An arginine on a loop of the target, a bacterial short chain dehydrogenase, stood out at this site: the starting nanobody met it with both a tyrosine and a serine from CDR2.

Target sequence: MGKLTGKTALITGALQGIGEGIARTFARHGANLILLDISPEIEKLADELCGRGHRCTAVVADVRDPASVAAAIKRAKEKEGRIDILVNNAGVCRLGSFLDMSDDDRDFHIDINIKGVWNVTKAVLPEMIARKDGRIVMMSSVTGDMVADPGETAYALTKAAIVGLTKSLAVEYAQSGIRVNAICPGYVRTPMAESIAASRTRKIQSRC

Starting nanobody: EVQLVESGGGLVQAGGSLRLSCVASGIISSSSTMAWYRQPPGNERDWVATIYKKSADYADSVKGRFTVSRDNAKNTLYLQMNSLEPEDTATYYCWDIAEAIWGQGTLVTVSS

Predicted starting complex, target first:
């Protein structure tokens, strides 16, 4: 069944892992896709999905760079017209004990996992507000909110921050018709979250 | 309008070093993300390194041997390649993500 027919979804970090799984699952459910990745190889995935009869556009952007994000979103909207669903999936995890982790590696996590989500969300949200319709999915983790693993402190910090961002945006924009949810792999109850959870089980992204 | 021109390739023996340059002919944002890719003979392009401001990231196969840097005053991206191995033989390309443009490539050949 085409549960997402007529919807356009922007997926960040879509080239591989969980992002690729989400992209393939959303396509099977009828979504039009905008696939965003820092790698130009995202174009090959888009071509493959188009070859299977799906509507799919690739854009290359670095989520850390607001100008890169803005340019990519503009190009995508010129082709697809609208974005109904945003999946903030781009993220990184570099292992390192707290005392040994360099400030550069700490900032790498923050710039991608926090600021990257901020940049993409801020680029997409105004259109959704104007239409009073939009869904934003934040890919998070139980690590940092409910549990902790050694060597993942910077990662856990950023994923806990995403929970806070999710809650704040959900409250702030509820009356604007915007739904904002976080997905922690392994627990999901909405149809869109169930689609994401199903795609995750094939290819759990390497934690690092 | 922007063009990227790589240089510095050549023949080098295993264990040697080279520094590649990529010069932009137009105005490029100093905060633009830039990258190095390489295409080994008969193979597809592989990612090598990315730089955004001072933040650099590397493919596992080159970590510790290659260093990417940029000189914004000269509109130039560099790739310092040390401890070269025959597997590093490839045409090396620079890539500007925001402008969505590639350079023409510079050939690096590493002999045993």
């Amino acid at each position: 069944m085409g549960k997402l027919t007529g919807k356009t979804a922007l997926i960040t970090g879509a080239l591989q892992g969980i992002g690729e799984g989400i992209a393939r699952t959303f396509a099977r459910h009828g979504a039009n896709l905008i696939l965003l990745d820092i790698s130009p190889e995202i174009e090959k995935l888009a071509d493959e999905l188009c070859g299977r009869g799906h509507r799919c556009t690739a854009v290359v952007a670095d989520v850390r760079d607001p100008a890169s994000v803005a340019a990519a979103i503009k190009r995508a909207k010129e082709k697809e017209g609208r974005i109904d669903i945003l999946v903030n999936n781009a993220g990184v995890c570099r292992l390192g004990s707290f005392l040994d982790m360099s400030d550069d590696d700490r900032d790498f996590h923050i710039d991608i996992n926090i600021k990257g989500v901020w940049n993409v969300t801020k680029a997409v949200l105004p259109e959704m507000i104007a239409r009073k319709d939009g869904r934003i999915v934040m890919m998070s983790s139980v690590t940092g909110d409910m549990v902790a693993d050694p060597g993942e402190t910077a990662y856990a910090l950023t994923k806990a921050a995403i929970v806070g961002l999710t809650k704040s945006l959900a409250v702030e924009y509820a009356q604007s018709g915007i739904r904002v949810n976080a997905i922690c792999p392994g627990y999901v109850r909405t149809p869109m979250a169930e689609s994401i959870a199903a795609s995750r089980t094939r290819k759990i992204q390497s934690r690092c | 309008e922007v063009q990227l021109v790589e240089s510095g390739g050549g023949l080098v023996q295993a264990g040697g070093s080279l520094r590649l340059s990529c010069v932009a002919s137009g105005i490029i944002s100093s905060s633009s993300t830039m990258a190095w890719y390489r295409q080994p003979p008969g193979n597809e392009r592989d990612w090598v390194a990315t730089i955004y401001k001072k933040s650099a990231d590397y493919a596992d196969s080159v970590k510790g041997r290659f260093t990417v840097s940029r000189d914004n005053a000269k509109n130039t991206l560099y790739l310092q390649m040390n401890s070269l191995e025959p597997e590093d033989t490839a045409t090396y390309y620079c890539w500007d993500i925001a402008e969505a443009i590639w350079g023409q490539g510079t050939l690096v050949t590493v002999s045993s």

All structures and binding effects described here were computed, and none was measured. Numbering runs sequentially along each chain rather than by an antibody scheme, and "the template" means the best design at the time.

## Round 1: Thr50 to Tyr

Thr50, in the binder's CDR2, only grazed target Ile38 and Arg64. Tyrosine made for an essentially unchanged binder in the prediction. It lay against Ile38 and hydrogen-bonded to its backbone, but the added contacts brought no clear benefit, so Thr50 stayed.

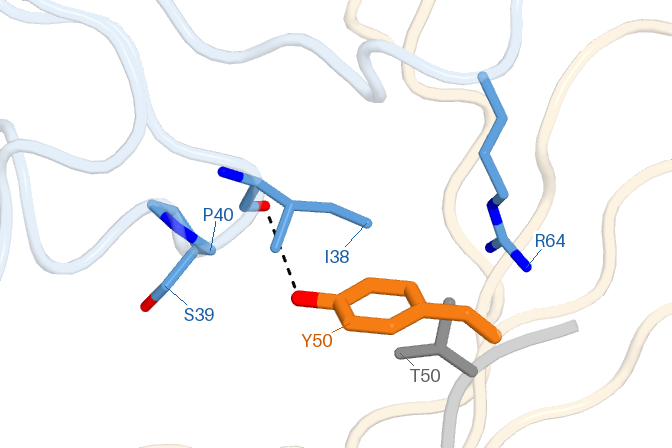
Thr50 to Tyr, with the old side chain in gray, the new one in orange, and target Ile38, Ser39, Pro40 and Arg64 in blue. The close-ups each come from a single predicted structure, whose polar contacts are dashed; the description keeps to bonds found in a majority of the models.

## Round 2: Tyr52 to Phe

CDR2's Tyr52 rested on target Arg64 and Asp65 and hydrogen-bonded to the Arg64 backbone. It became phenylalanine, and the predicted outcome for binding was no real change. The ring still met both residues without the hydrogen bond, suggesting that the hydroxyl was dispensable. The template kept tyrosine.

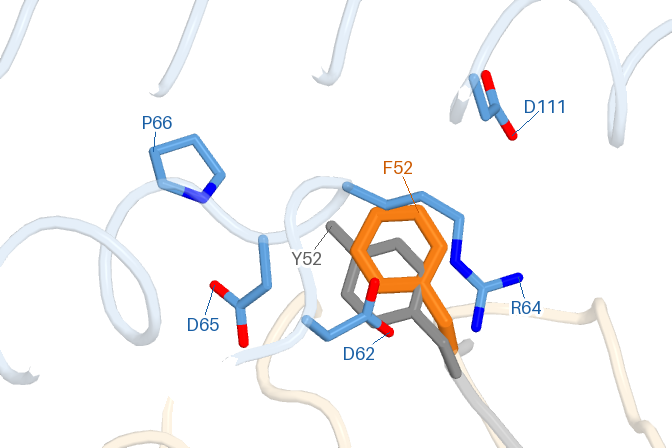
Tyr52 to Phe, with target Asp62, Arg64, Asp65 and Pro66.

## Round 3: Ser32 to Asn

Ser32 in CDR1 brushed target Asp65. The binder with asparagine was a comparable hit to the template in the prediction. Its reach extended to target Ala67, but both contacts were faint, probably too faint to matter. The mutation was not kept.

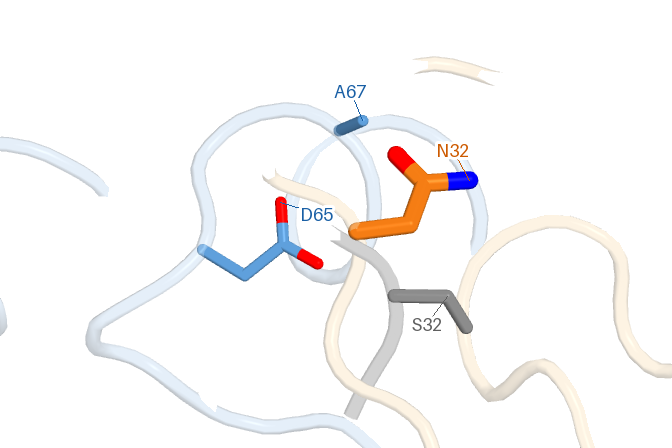
Ser32 to Asn, beside target Asp65 and Ala67.

## Round 4: Ser31 to Thr

Neighboring Ser31 also made only glancing contact with target Asp65. After mutation to threonine, the computed affinity was about the same. The extra methyl group left that contact as marginal as before, and serine stayed.

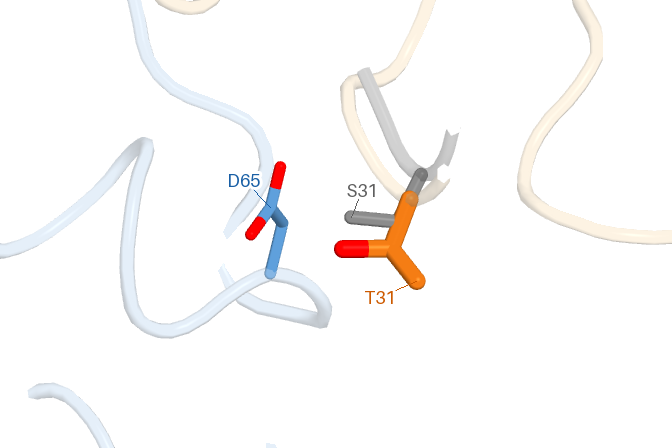
Ser31 to Thr, near target Asp65.

## Round 5: Tyr52 to Asn

Asparagine replaced the binder's Tyr52, whose ring lay on target Arg64 and Asp65. Predicted binding was sharply reduced, and the mutation was dropped. No reliable bound arrangement emerged. Since phenylalanine had been tolerated, the likely cause was the loss of a broad, flat surface that a short amide could not supply.

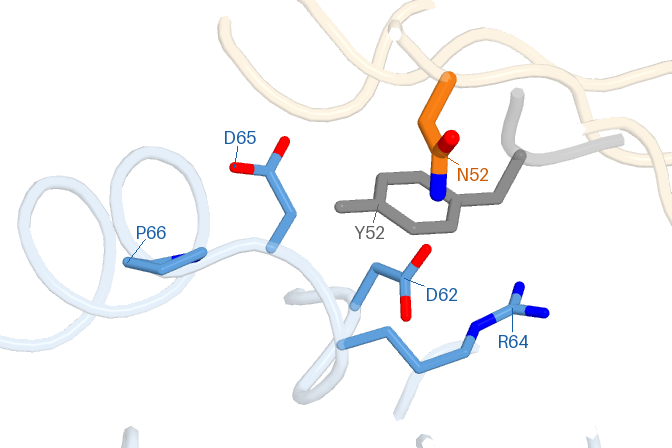
Tyr52 to Asn, with target Asp62, Arg64, Asp65 and Pro66.

## Round 6: Ala56 to Trp

Ala56 in CDR2 just reached target Arg94. The tryptophan variant was expected to bind far less tightly than the template and was discarded. It could not be placed on the target with confidence, so contacts offered no explanation. The bulky indole may have crowded the interface or distorted the loop.

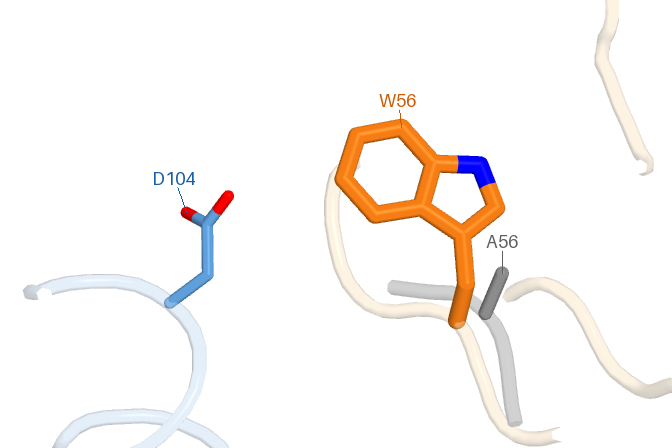
Ala56 to Trp, shown with target Asp104.

## Round 7: Ile97 to Val

Ile97 in CDR3 sat against target Ile38 and the strand residues Val60 and Ala61. Valine made for a better predicted binder and entered the template. It held on to Val60 and Ala61 while giving up Ile38. Being one carbon smaller but still branched and hydrophobic, it may have fitted against the strand with less strain.

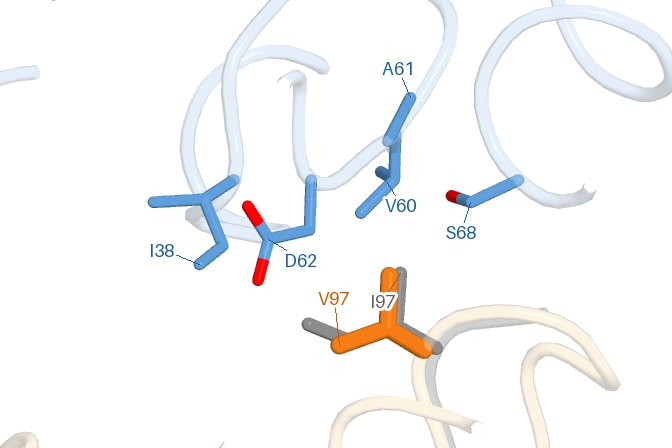
Ile97 to Val, among target Ile38, Val60, Ala61, Asp62 and Ser68.

## Round 8: Ala98 to Leu

Next along CDR3, Ala98 had only a light contact with target Arg75. It became leucine, and the computed outcome for binding was an improvement. Leucine settled against Ala67 on a target helix, probably burying nonpolar surface that alanine was too short to cover. Leu98 joined Val97 in the template.

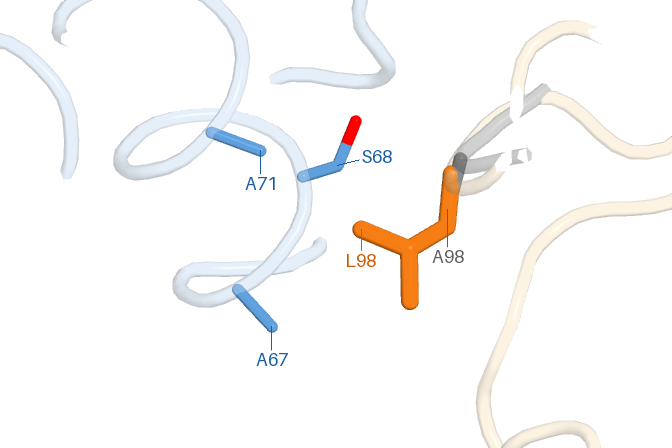
Ala98 to Leu, beside target Ala67, Ser68 and Ala71.

## Round 9: Asp57 to Tyr

Asp57 in CDR2 formed a salt bridge with target Arg94. With tyrosine there, the binder was predicted to be a far weaker hit than the template, and no trustworthy pose was found. Losing the charge pair was a plausible cause, though the added bulk could also have contributed. Aspartate stayed.

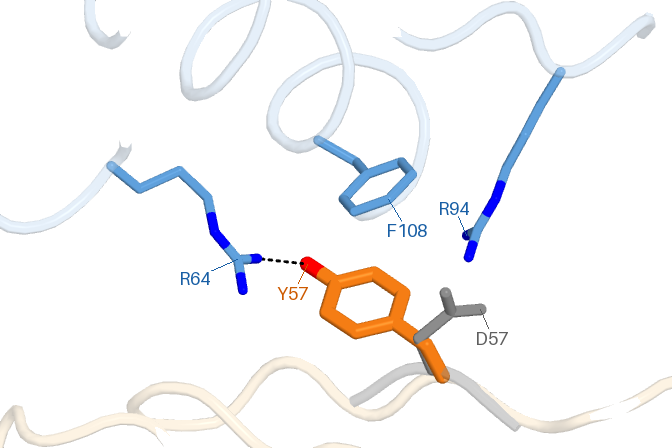
Asp57 to Tyr, with target Arg64, Arg94 and Phe108.

## Round 10: Tyr52 to Ile

The binder's Tyr52 still covered target Arg64 and Asp65. After mutation to isoleucine, the modelled affinity was much lower, so tyrosine remained. Isoleucine touched both residues, but the bond to the Arg64 backbone disappeared, as did the hydrogen bond from binder Ser55 to Arg64.

Taken with phenylalanine and asparagine, this suggested that hydrophobicity alone was insufficient. A flat aromatic ring suits arginine's planar, charged end and may have kept it positioned for Ser55.

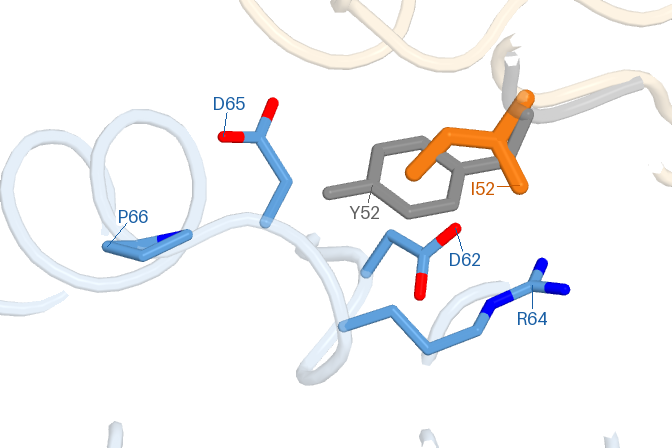
Tyr52 to Ile, with target Asp62, Arg64, Asp65 and Pro66.

## Round 11: Met34 to Arg

Met34 in CDR1 had no consistent contact with the target. Predicted binding improved with arginine, which was carried forward alongside Val97 and Leu98. Arg34 had no lasting target partner either, so the contacts did not explain the gain. An indirect effect on loop shape or overall charge was possible.

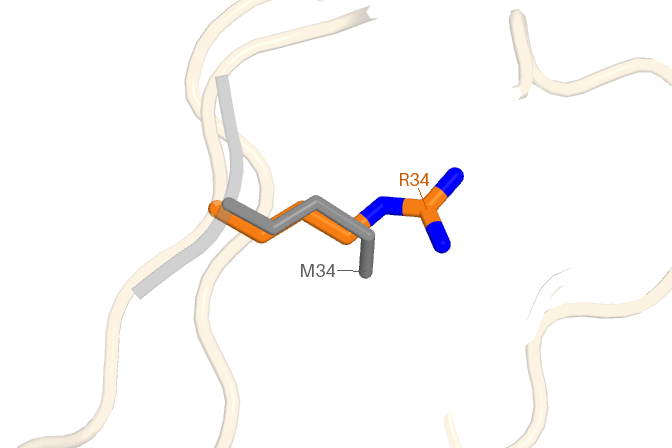
Met34 to Arg, with no target residue near enough to be drawn.

## Round 12: Ala56 to Thr

Binder Ala56 lay at the edge of contact with target Arg94. The threonine variant was expected to bind about as well as the template and was not adopted. A backbone hydrogen bond to Arg94 appeared without any evident payoff. The position seemed to accept a modest increase in size, though not one as large as tryptophan.

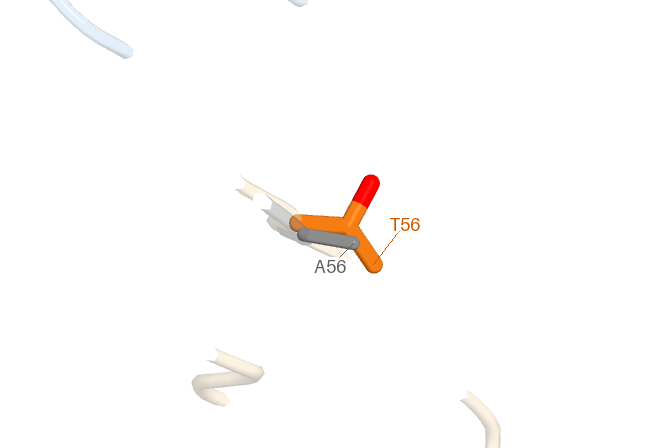
Ala56 to Thr, with no target residue within drawing range.

## Round 13: Ser31 to Thr

In the updated template, CDR1's Ser31 no longer touched the target consistently. Threonine again made for an unchanged binder by prediction. It found no stable partner either, which fitted a peripheral role for this position, and serine was retained.

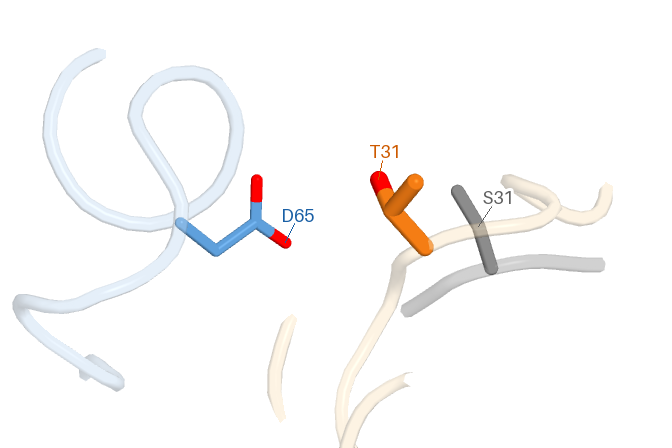
Ser31 to Thr, shown with target Asp65.

## Round 14: Ser55 to Asp

Ser55 in CDR2 hydrogen-bonded to target Arg64. It became aspartate, and the predicted outcome for binding was a decline. The new carboxylate formed a salt bridge with Arg64 but also came close to target Asp111. Repulsion between the two acids probably outweighed the new pairing, and the template kept its neutral serine.

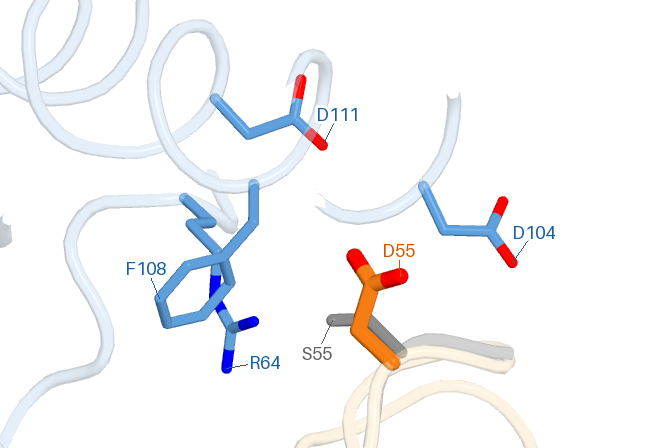
Ser55 to Asp, among target Arg64, Asp104, Phe108 and Asp111.

## Round 15: Leu98 to Val

CDR3's Leu98 leaned on target Ala67. The binder with valine was a weaker predicted hit than the template and was set aside. Its contact shifted to target Ser68, suggesting that the shorter side chain fell short of Ala67 and met a more polar, less suitable partner.

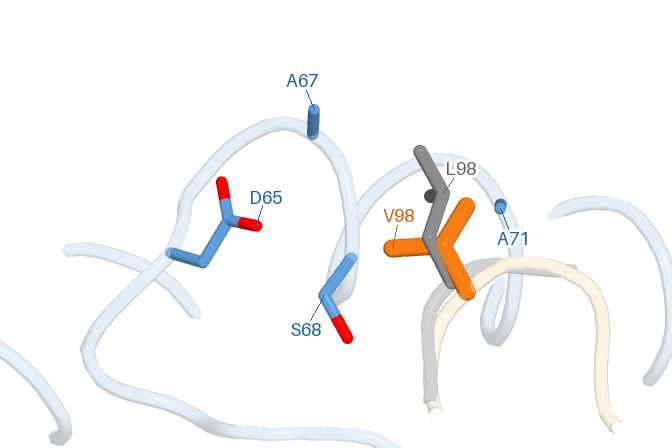
Leu98 to Val, beside target Asp65, Ala67, Ser68 and Ala71.

## Round 16: Leu98 to Pro

Proline replaced the same binder leucine that rested on target Ala67. Afterward the computed affinity was far lower, and Leu98 stayed. Proline lay against target Ser68 and made a backbone hydrogen bond to target Arg75, while binder Thr33 gained a backbone hydrogen bond to target Asp65.

Those bonds apparently could not compensate. Like valine, proline lost Ala67, and its rigid ring may also have forced CDR3 into a less favorable shape.

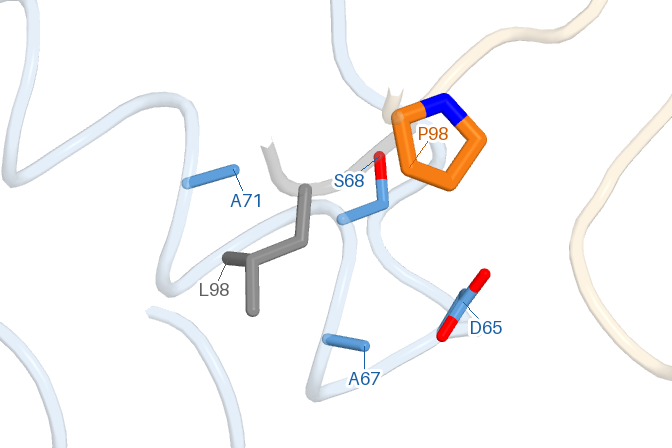
Leu98 to Pro, beside target Asp65, Ala67, Ser68 and Ala71.

## The resulting design

The best design combined Met34 to Arg, Ile97 to Val and Ala98 to Leu: EVQLVESGGGLVQAGGSLRLSCVASGIISSSSTRAWYRQPPGNERDWVATIYKKSADYADSVKGRFTVSRDNAKNTLYLQMNSLEPEDTATYYCWDVLEAIWGQGTLVTVSS

It was predicted to bind far better than the starting nanobody, with a confidently modelled interface.

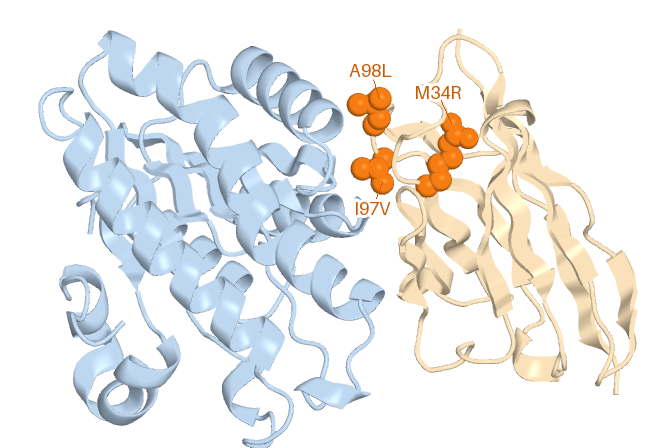
The whole final complex, with the target in pale blue, the binder in pale orange and the mutated side chains as orange spheres.

## What this target wanted

In CDR2, the predictions favored an aromatic ring at position 52 against target Arg64 and Asp65, with tyrosine and phenylalanine about equal. They preferred neutral serine at 55 for bonding to Arg64, and aspartate at 57, which paired with target Arg94 and lay against target Phe108 in the final model.

In CDR3, they favored hydrophobic side chains of matched size: a compact valine at 97 on target Val60 and Ala61, and a longer leucine at 98 reaching target Ala67. Arginine was also preferred at binder position 34, for reasons that remained unclear.

The rest of the interface was never mutated, so its preferences went untested. Binder Tyr37, Trp95 and Trp102 gathered around target Pro40, with Trp95 also touching target Val60. Binder Thr33 hydrogen-bonded to target Asp62, and binder Glu44 formed a salt bridge with target Lys44.

The predictions argued against removing the binder's ring at 52, placing an acid at 55 near target Asp111, adding great bulk at 56, trading the charge at 57 for a large neutral ring, or swapping leucine at 98 for valine or proline. The mutations tried at 31, 32 and 50 made little difference, and an extra hydrogen bond or salt bridge was no guarantee of better predicted binding.